# A minibinder against the helical face of a tRNA hydroxylase

The binder covered a mostly helical surface of the bacterial tRNA-(ms[2]io[6]A)-hydroxylase, where small and nonpolar side chains lie between charged ones, with a short loop at one edge. The binder was an 89-residue miniprotein that faced this surface with its second and third helices.

Target sequence: MILHSATPPDWLDRILASFDEFLKDHASCEKKASGMALSIASHYPDRPALLNAMAELAVEELSHYREVIRLLTRRGMQPGPDLRDDYVKGLNRLIRQEPFYLLDRLLIAAIIERRGHERFGMIATALDPGPEQRFYASITLSEGRHFELFLNLAIDAHPQVDVQARLEALCASEAELLAAQPLAPKLH

Starting binder sequence: MLTKDEIFERLSEYDEPAAETAELIKRYRDSADLDDEDDYLDFKRFMDEAIEYFRDFDELSDDDRDDVLDLLRELRDLFFEDFDFDDDF

All structures were models, and whether a substitution strengthened, weakened or maintained binding was decided by computation, not measurement. A script chose the substitutions, and each candidate was built from and compared with the current lead, initially the starting design.

## Helix 3 and the surface around target L141

For the F46L candidate, predicted affinity fell relative to the current lead. The binder's F46, in helix 3, had rested against target A137, S138 and L141, and with leucine there the complex could not be modelled reliably. Leucine is also nonpolar, but it probably covered this patch less well than a broad, flat ring.

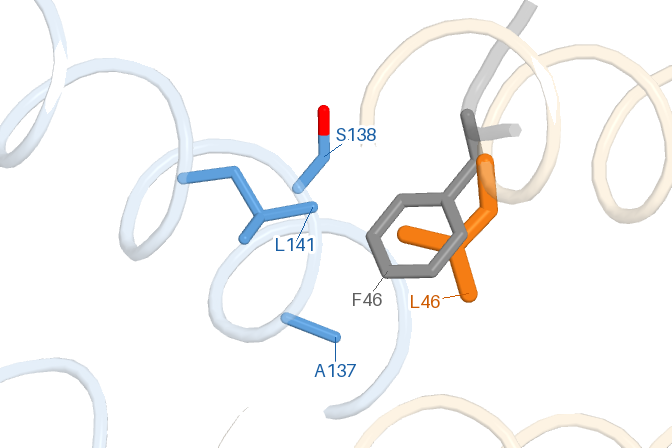
F46L beside target A137, S138 and L141, with the old side chain in gray, the new one in orange and target residues in blue. In every panel, a dashed line is a polar contact in that particular model; the description keeps to bonds found in a majority of the models.

The A32G/Y53F candidate was predicted to bind less well than the current lead. Binder A32, in a loop, had only grazed target R134, while Y53 in helix 3 had lain against target L141, G144 and R145. No dependable binding arrangement emerged. Either a more flexible loop or the missing tyrosine hydroxyl could have been responsible.

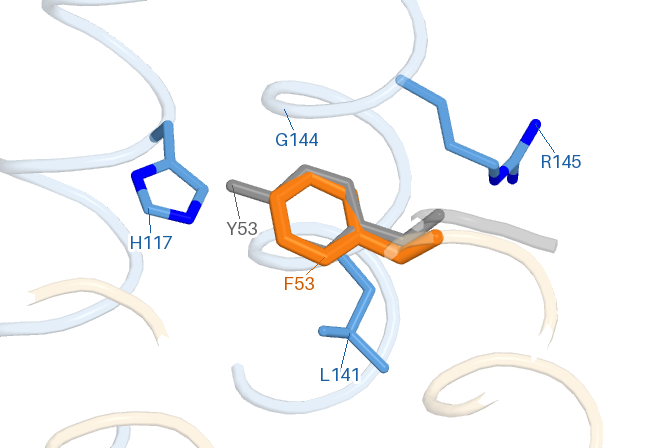
Y53F with target H117, L141, G144 and R145.

## Helix 2 and its helix 3 neighbors

The computed outcome of R27I was a large improvement in engagement of the target. In binder helix 2, arginine had hydrogen-bonded to the backbone of target A124 and L127 and leaned on T125 and Q133. Isoleucine gave up those bonds but kept the packing, which a compact side chain may achieve with less loss of flexibility. Elsewhere, binder D39 gained a salt bridge to target R134, S31 lost a hydrogen bond to that arginine, and binder E59 approached the like-charged target E148. The candidate became the current lead.

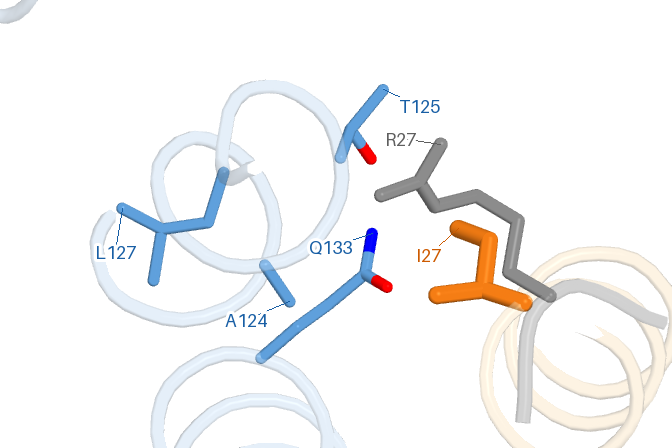
R27I with target A124, T125, L127 and Q133.

L24F seemed to leave predicted affinity intact. The helix 2 leucine had touched target A137, T140 and L141, and phenylalanine additionally reached G121 and A124. Binder E20 and S31 also gained packing, but F46 lost touch with target A137, Y53 with G144, and E49 lost its salt bridge to R145. These shifts may have cancelled out, and leucine was retained.

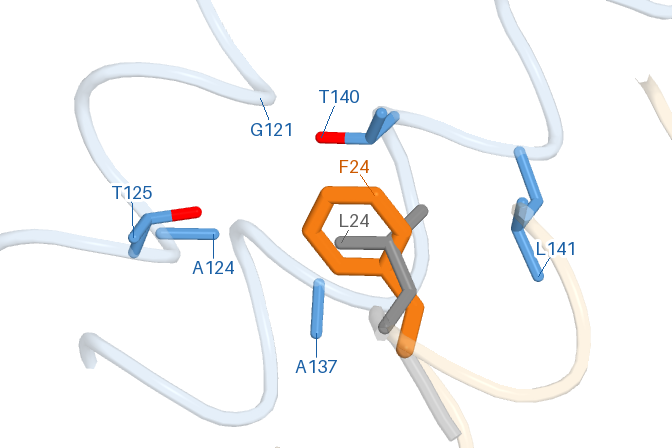
L24F with target G121, A124, T125, A137, T140 and L141.

For E20M/F46E, modelled affinity dropped far below that of the current lead. Binder E20, in helix 2, had only brushed target H117, whereas F46 had covered the A137, S138 and L141 patch. The candidate could not be placed on the target with confidence. Burying a carboxylate against a largely nonpolar patch would be costly, although the methionine's share was not isolated.

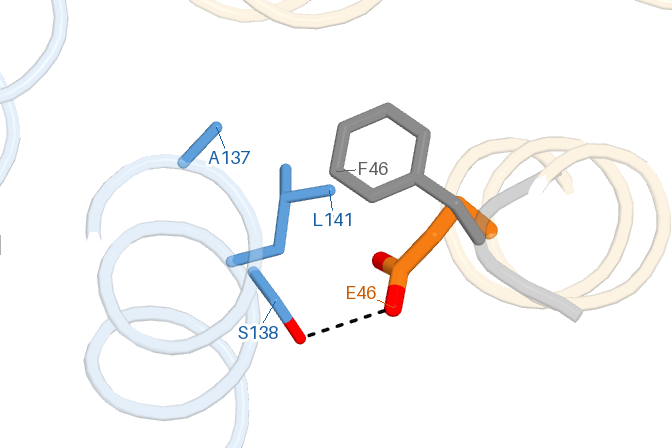
F46E with target A137, S138 and L141.

D30V/A50F was predicted to underperform the current lead by a wide margin. Binder D30 in helix 2 had made marginal contact with target P129, as had A50 in helix 3 with L141, and the new complex had no reliable model. A ring might have crowded the space near L141, or valine, a poor helix former, might have disturbed helix 2.

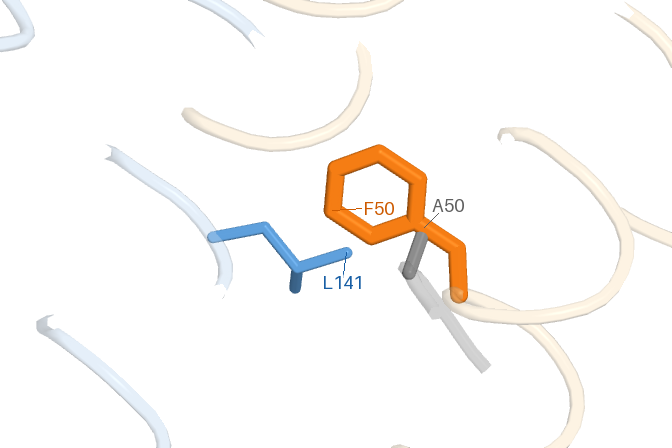
A50F beside target L141.

## The edges near target E148 and R134

The predicted result of D58S was better engagement of the target. In the loop after binder helix 3, aspartate had placed a negative charge near target E148. Serine hydrogen-bonded to E148 through both its side chain and its backbone, so a likely repulsion gave way to a favorable polar pairing. This candidate became the current lead.

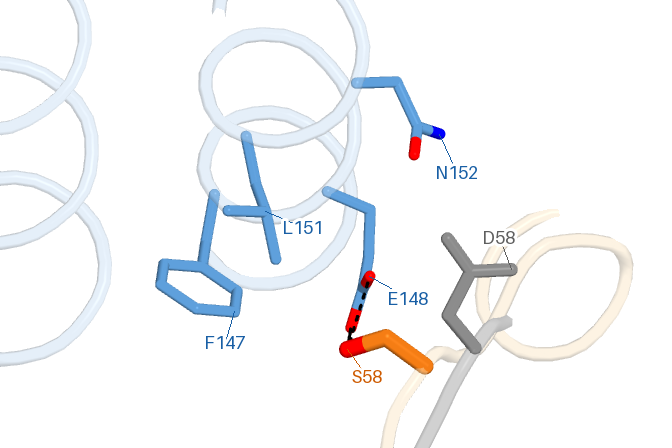
D58S with target F147, E148, L151 and N152.

S31N appeared to diminish computed affinity sharply. The helix 2 serine had nestled against target P129 and R134, hydrogen-bonding to the G130 backbone, Q133 and R134. Asparagine kept much of this but lost the P129 contact and the side-chain bond to R134. Binder I27 also parted from target T125 and F46 from A137, despite new packing by Y28, E49 and A50. The larger amide probably shifted the binder out of a close fit.

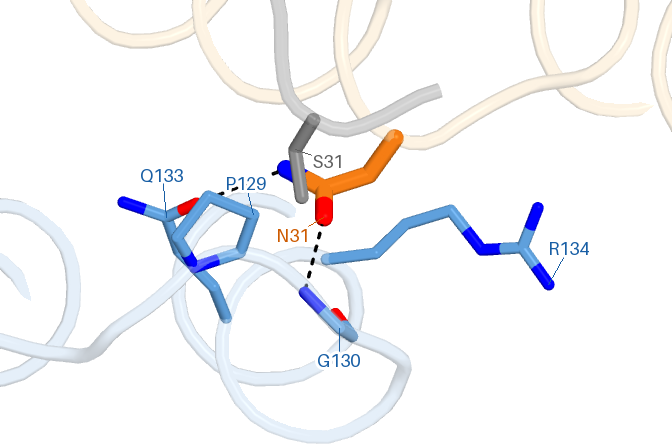
S31N with target P129, G130, Q133 and R134.

For I27F/D39S, predicted affinity fell steeply. Phenylalanine at binder position 27 still met target T125 but no longer Q133. In helix 3, serine made no lasting contact where D39 had formed the salt bridge to target R134. Either loss could have contributed.

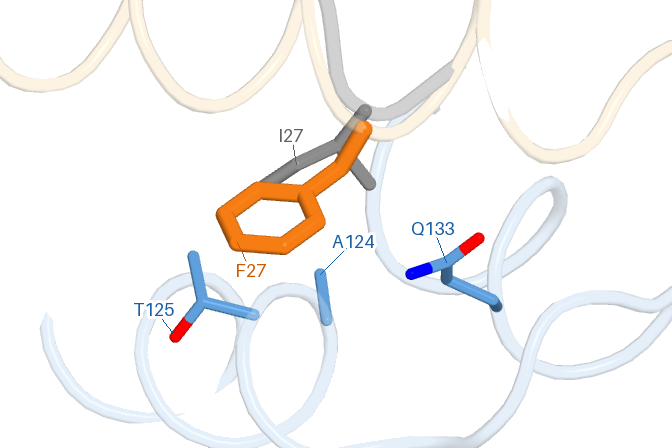
I27F with target A124, T125 and Q133.

The modelled binding of L24V/S58L lagged far behind the current lead. The shorter valine still reached target A137 but not T140. Leucine at binder position 58 kept the backbone bond to target E148 and added contact with L151, but had no hydroxyl to offer the glutamate. The new nonpolar contact apparently could not offset the combined losses.

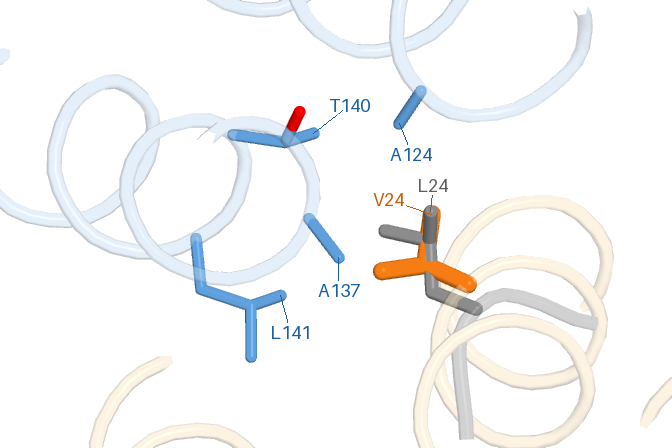
L24V with target A124, A137, T140 and L141.

## The target's 124–134 segment and the helical patch beside it

The expected outcome of S31V/F46L was a large loss of engagement. Valine removed the hydroxyl that binder S31 had presented around target G130, Q133 and R134, and leucine again replaced the ring over A137, S138 and L141. No trustworthy model of the complex resulted. F46L had already been unfavorable alone in an earlier lead, so the whole drop could not be assigned to valine.

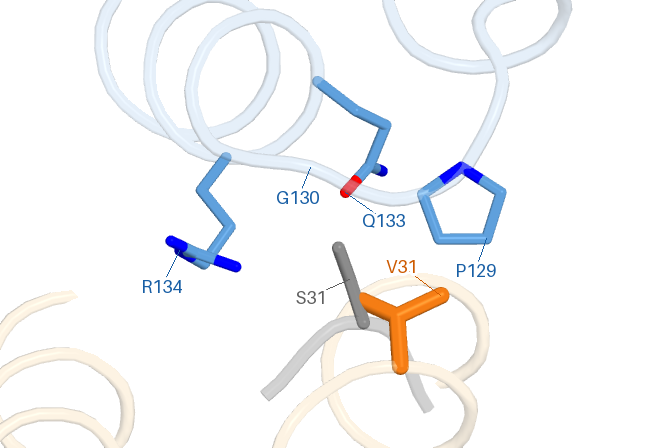
S31V with target P129, G130, Q133 and R134.

I27K/E49K seemed to preserve predicted affinity. Binder K27 traded packing against target T125 for hydrogen bonds to the backbone of A124, T125 and L127, while still touching Q133. In helix 3, E49 had only skimmed target S138 and L141 in this lead, whereas lysine bonded to S138 and S142 and lay along L141. Binder L24 lost contact with target A137, and S31 lost its bond to G130. Gains and losses may have balanced, and neither lysine was carried forward.

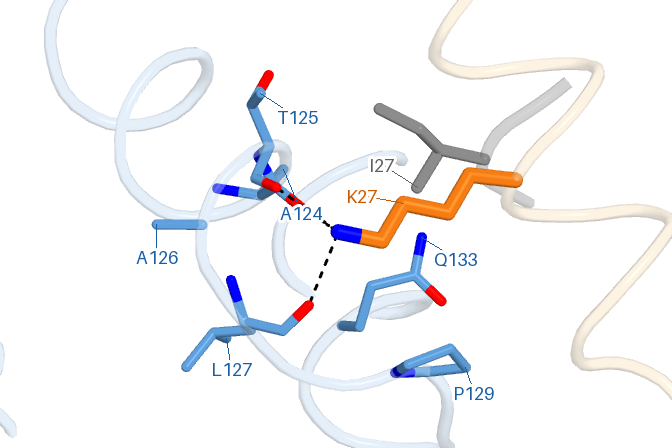
I27K with target A124, T125, A126, L127, P129 and Q133.

For P17G/Y28F, computed affinity declined. Binder position 17, in helix 2, had no sustained target contact before or after, and phenylalanine lay against target R134 just as Y28 had. Binder E59 even moved away from the like-charged target E148, so the contacts did not explain the decline. Glycine might have loosened the helix.

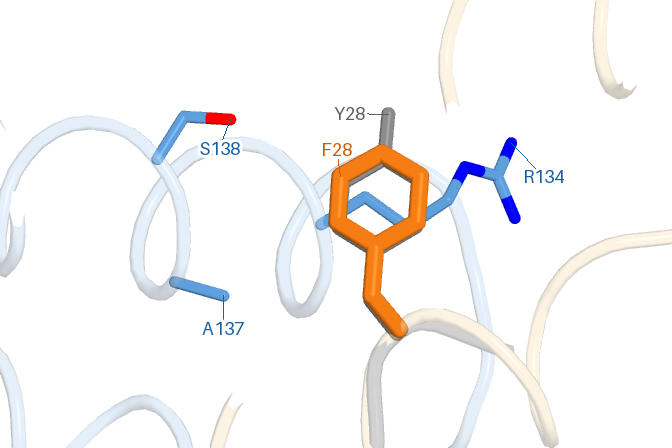
Y28F with target R134, A137 and S138.

## Around target R145 and H117

E52R/F57V was predicted to outperform the current lead. In binder helix 3, arginine lay against target R145 as glutamate had, but now brought like charges together. Loop position 57 only grazed target E148 with either side chain. The contacts offered no clear reason for the gain, and both substitutions were carried into the new lead.

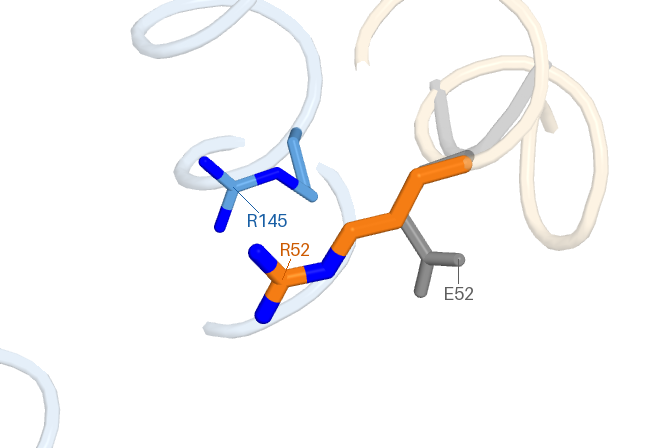
E52R beside target R145.

The modelled effect of E20Q/F54M on target engagement was an improvement. Binder Q20 hydrogen-bonded to target H117, which glutamate had scarcely reached, while position 54 in helix 3 remained without steady target contact. Binder Y53 also gained a hydrogen bond to H117, and D56 settled against target E148. Better pairing with the histidine was a plausible cause, though an indirect effect of methionine could not be excluded. Both substitutions joined the current lead.

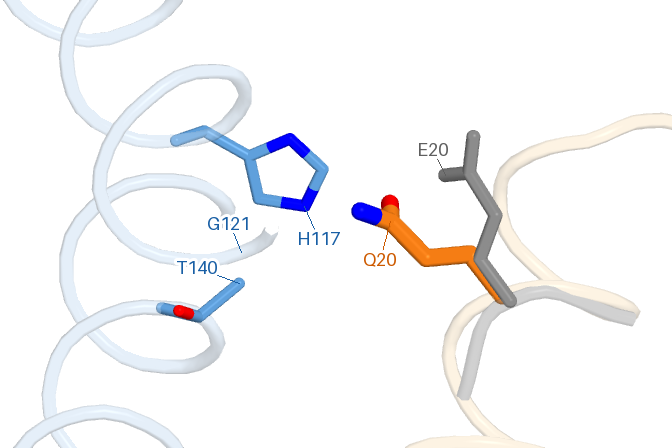
E20Q with target H117, G121 and T140.

D15N appeared to leave predicted affinity unchanged. This binder loop position made no lasting target contact with either residue, which probably explains why removing its charge mattered little. Binder Y53 lost its packing against target H117, and the substitution was not kept.

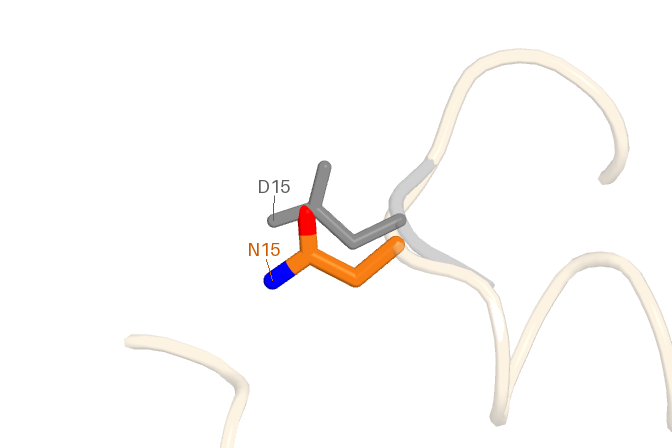
D15N, with no target residue close enough to be drawn.

## The resulting design and the target's preferences

The best design carried E20Q/R27I/E52R/F54M/F57V/D58S. It had a confidently modelled interface and was predicted to bind far better than the starting design.

Final binder sequence: MLTKDEIFERLSEYDEPAAQTAELIKIYRDSADLDDEDDYLDFKRFMDEAIRYMRDVSELSDDDRDDVLDLLRELRDLFFEDFDFDDDF

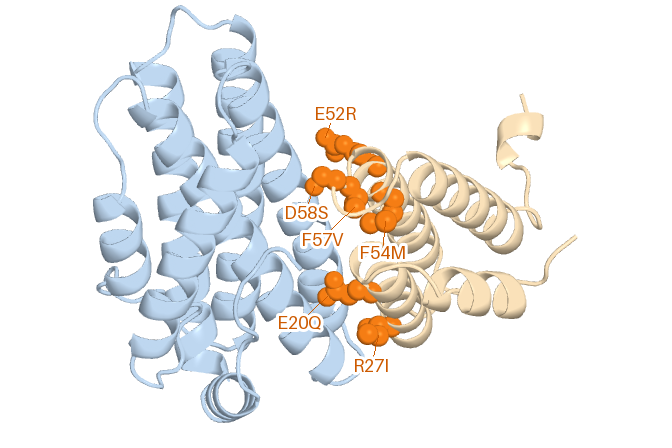
The whole final complex, with the target in pale blue, the binder in pale orange and side chains that differ from the start as orange spheres.

At the center, the predictions favored phenylalanine at binder position 46 over target A137, S138 and L141, and leucine or phenylalanine at 24 against A137 and T140. Isoleucine suited position 27 beside target T125 and Q133, although lysine was tolerated there together with K49.

At the edges, they favored small hydrogen-bonding side chains: serine at binder position 31 against the target's P129–R134 stretch and serine at 58 beside E148. With less certainty, they supported binder Q20 and Y53 as partners for target H117, and D39 as a partner for R134. R52, V57 and M54 arrived in favorable pairs, but their individual value remained unknown.

The predictions argued against shrinking binder F46, enlarging S31 or placing aspartate at 58 next to target E148. Glutamate at 46, phenylalanine at 27 or 50, valine at 24 and leucine at 58 also warranted caution, though each was seen only alongside another substitution.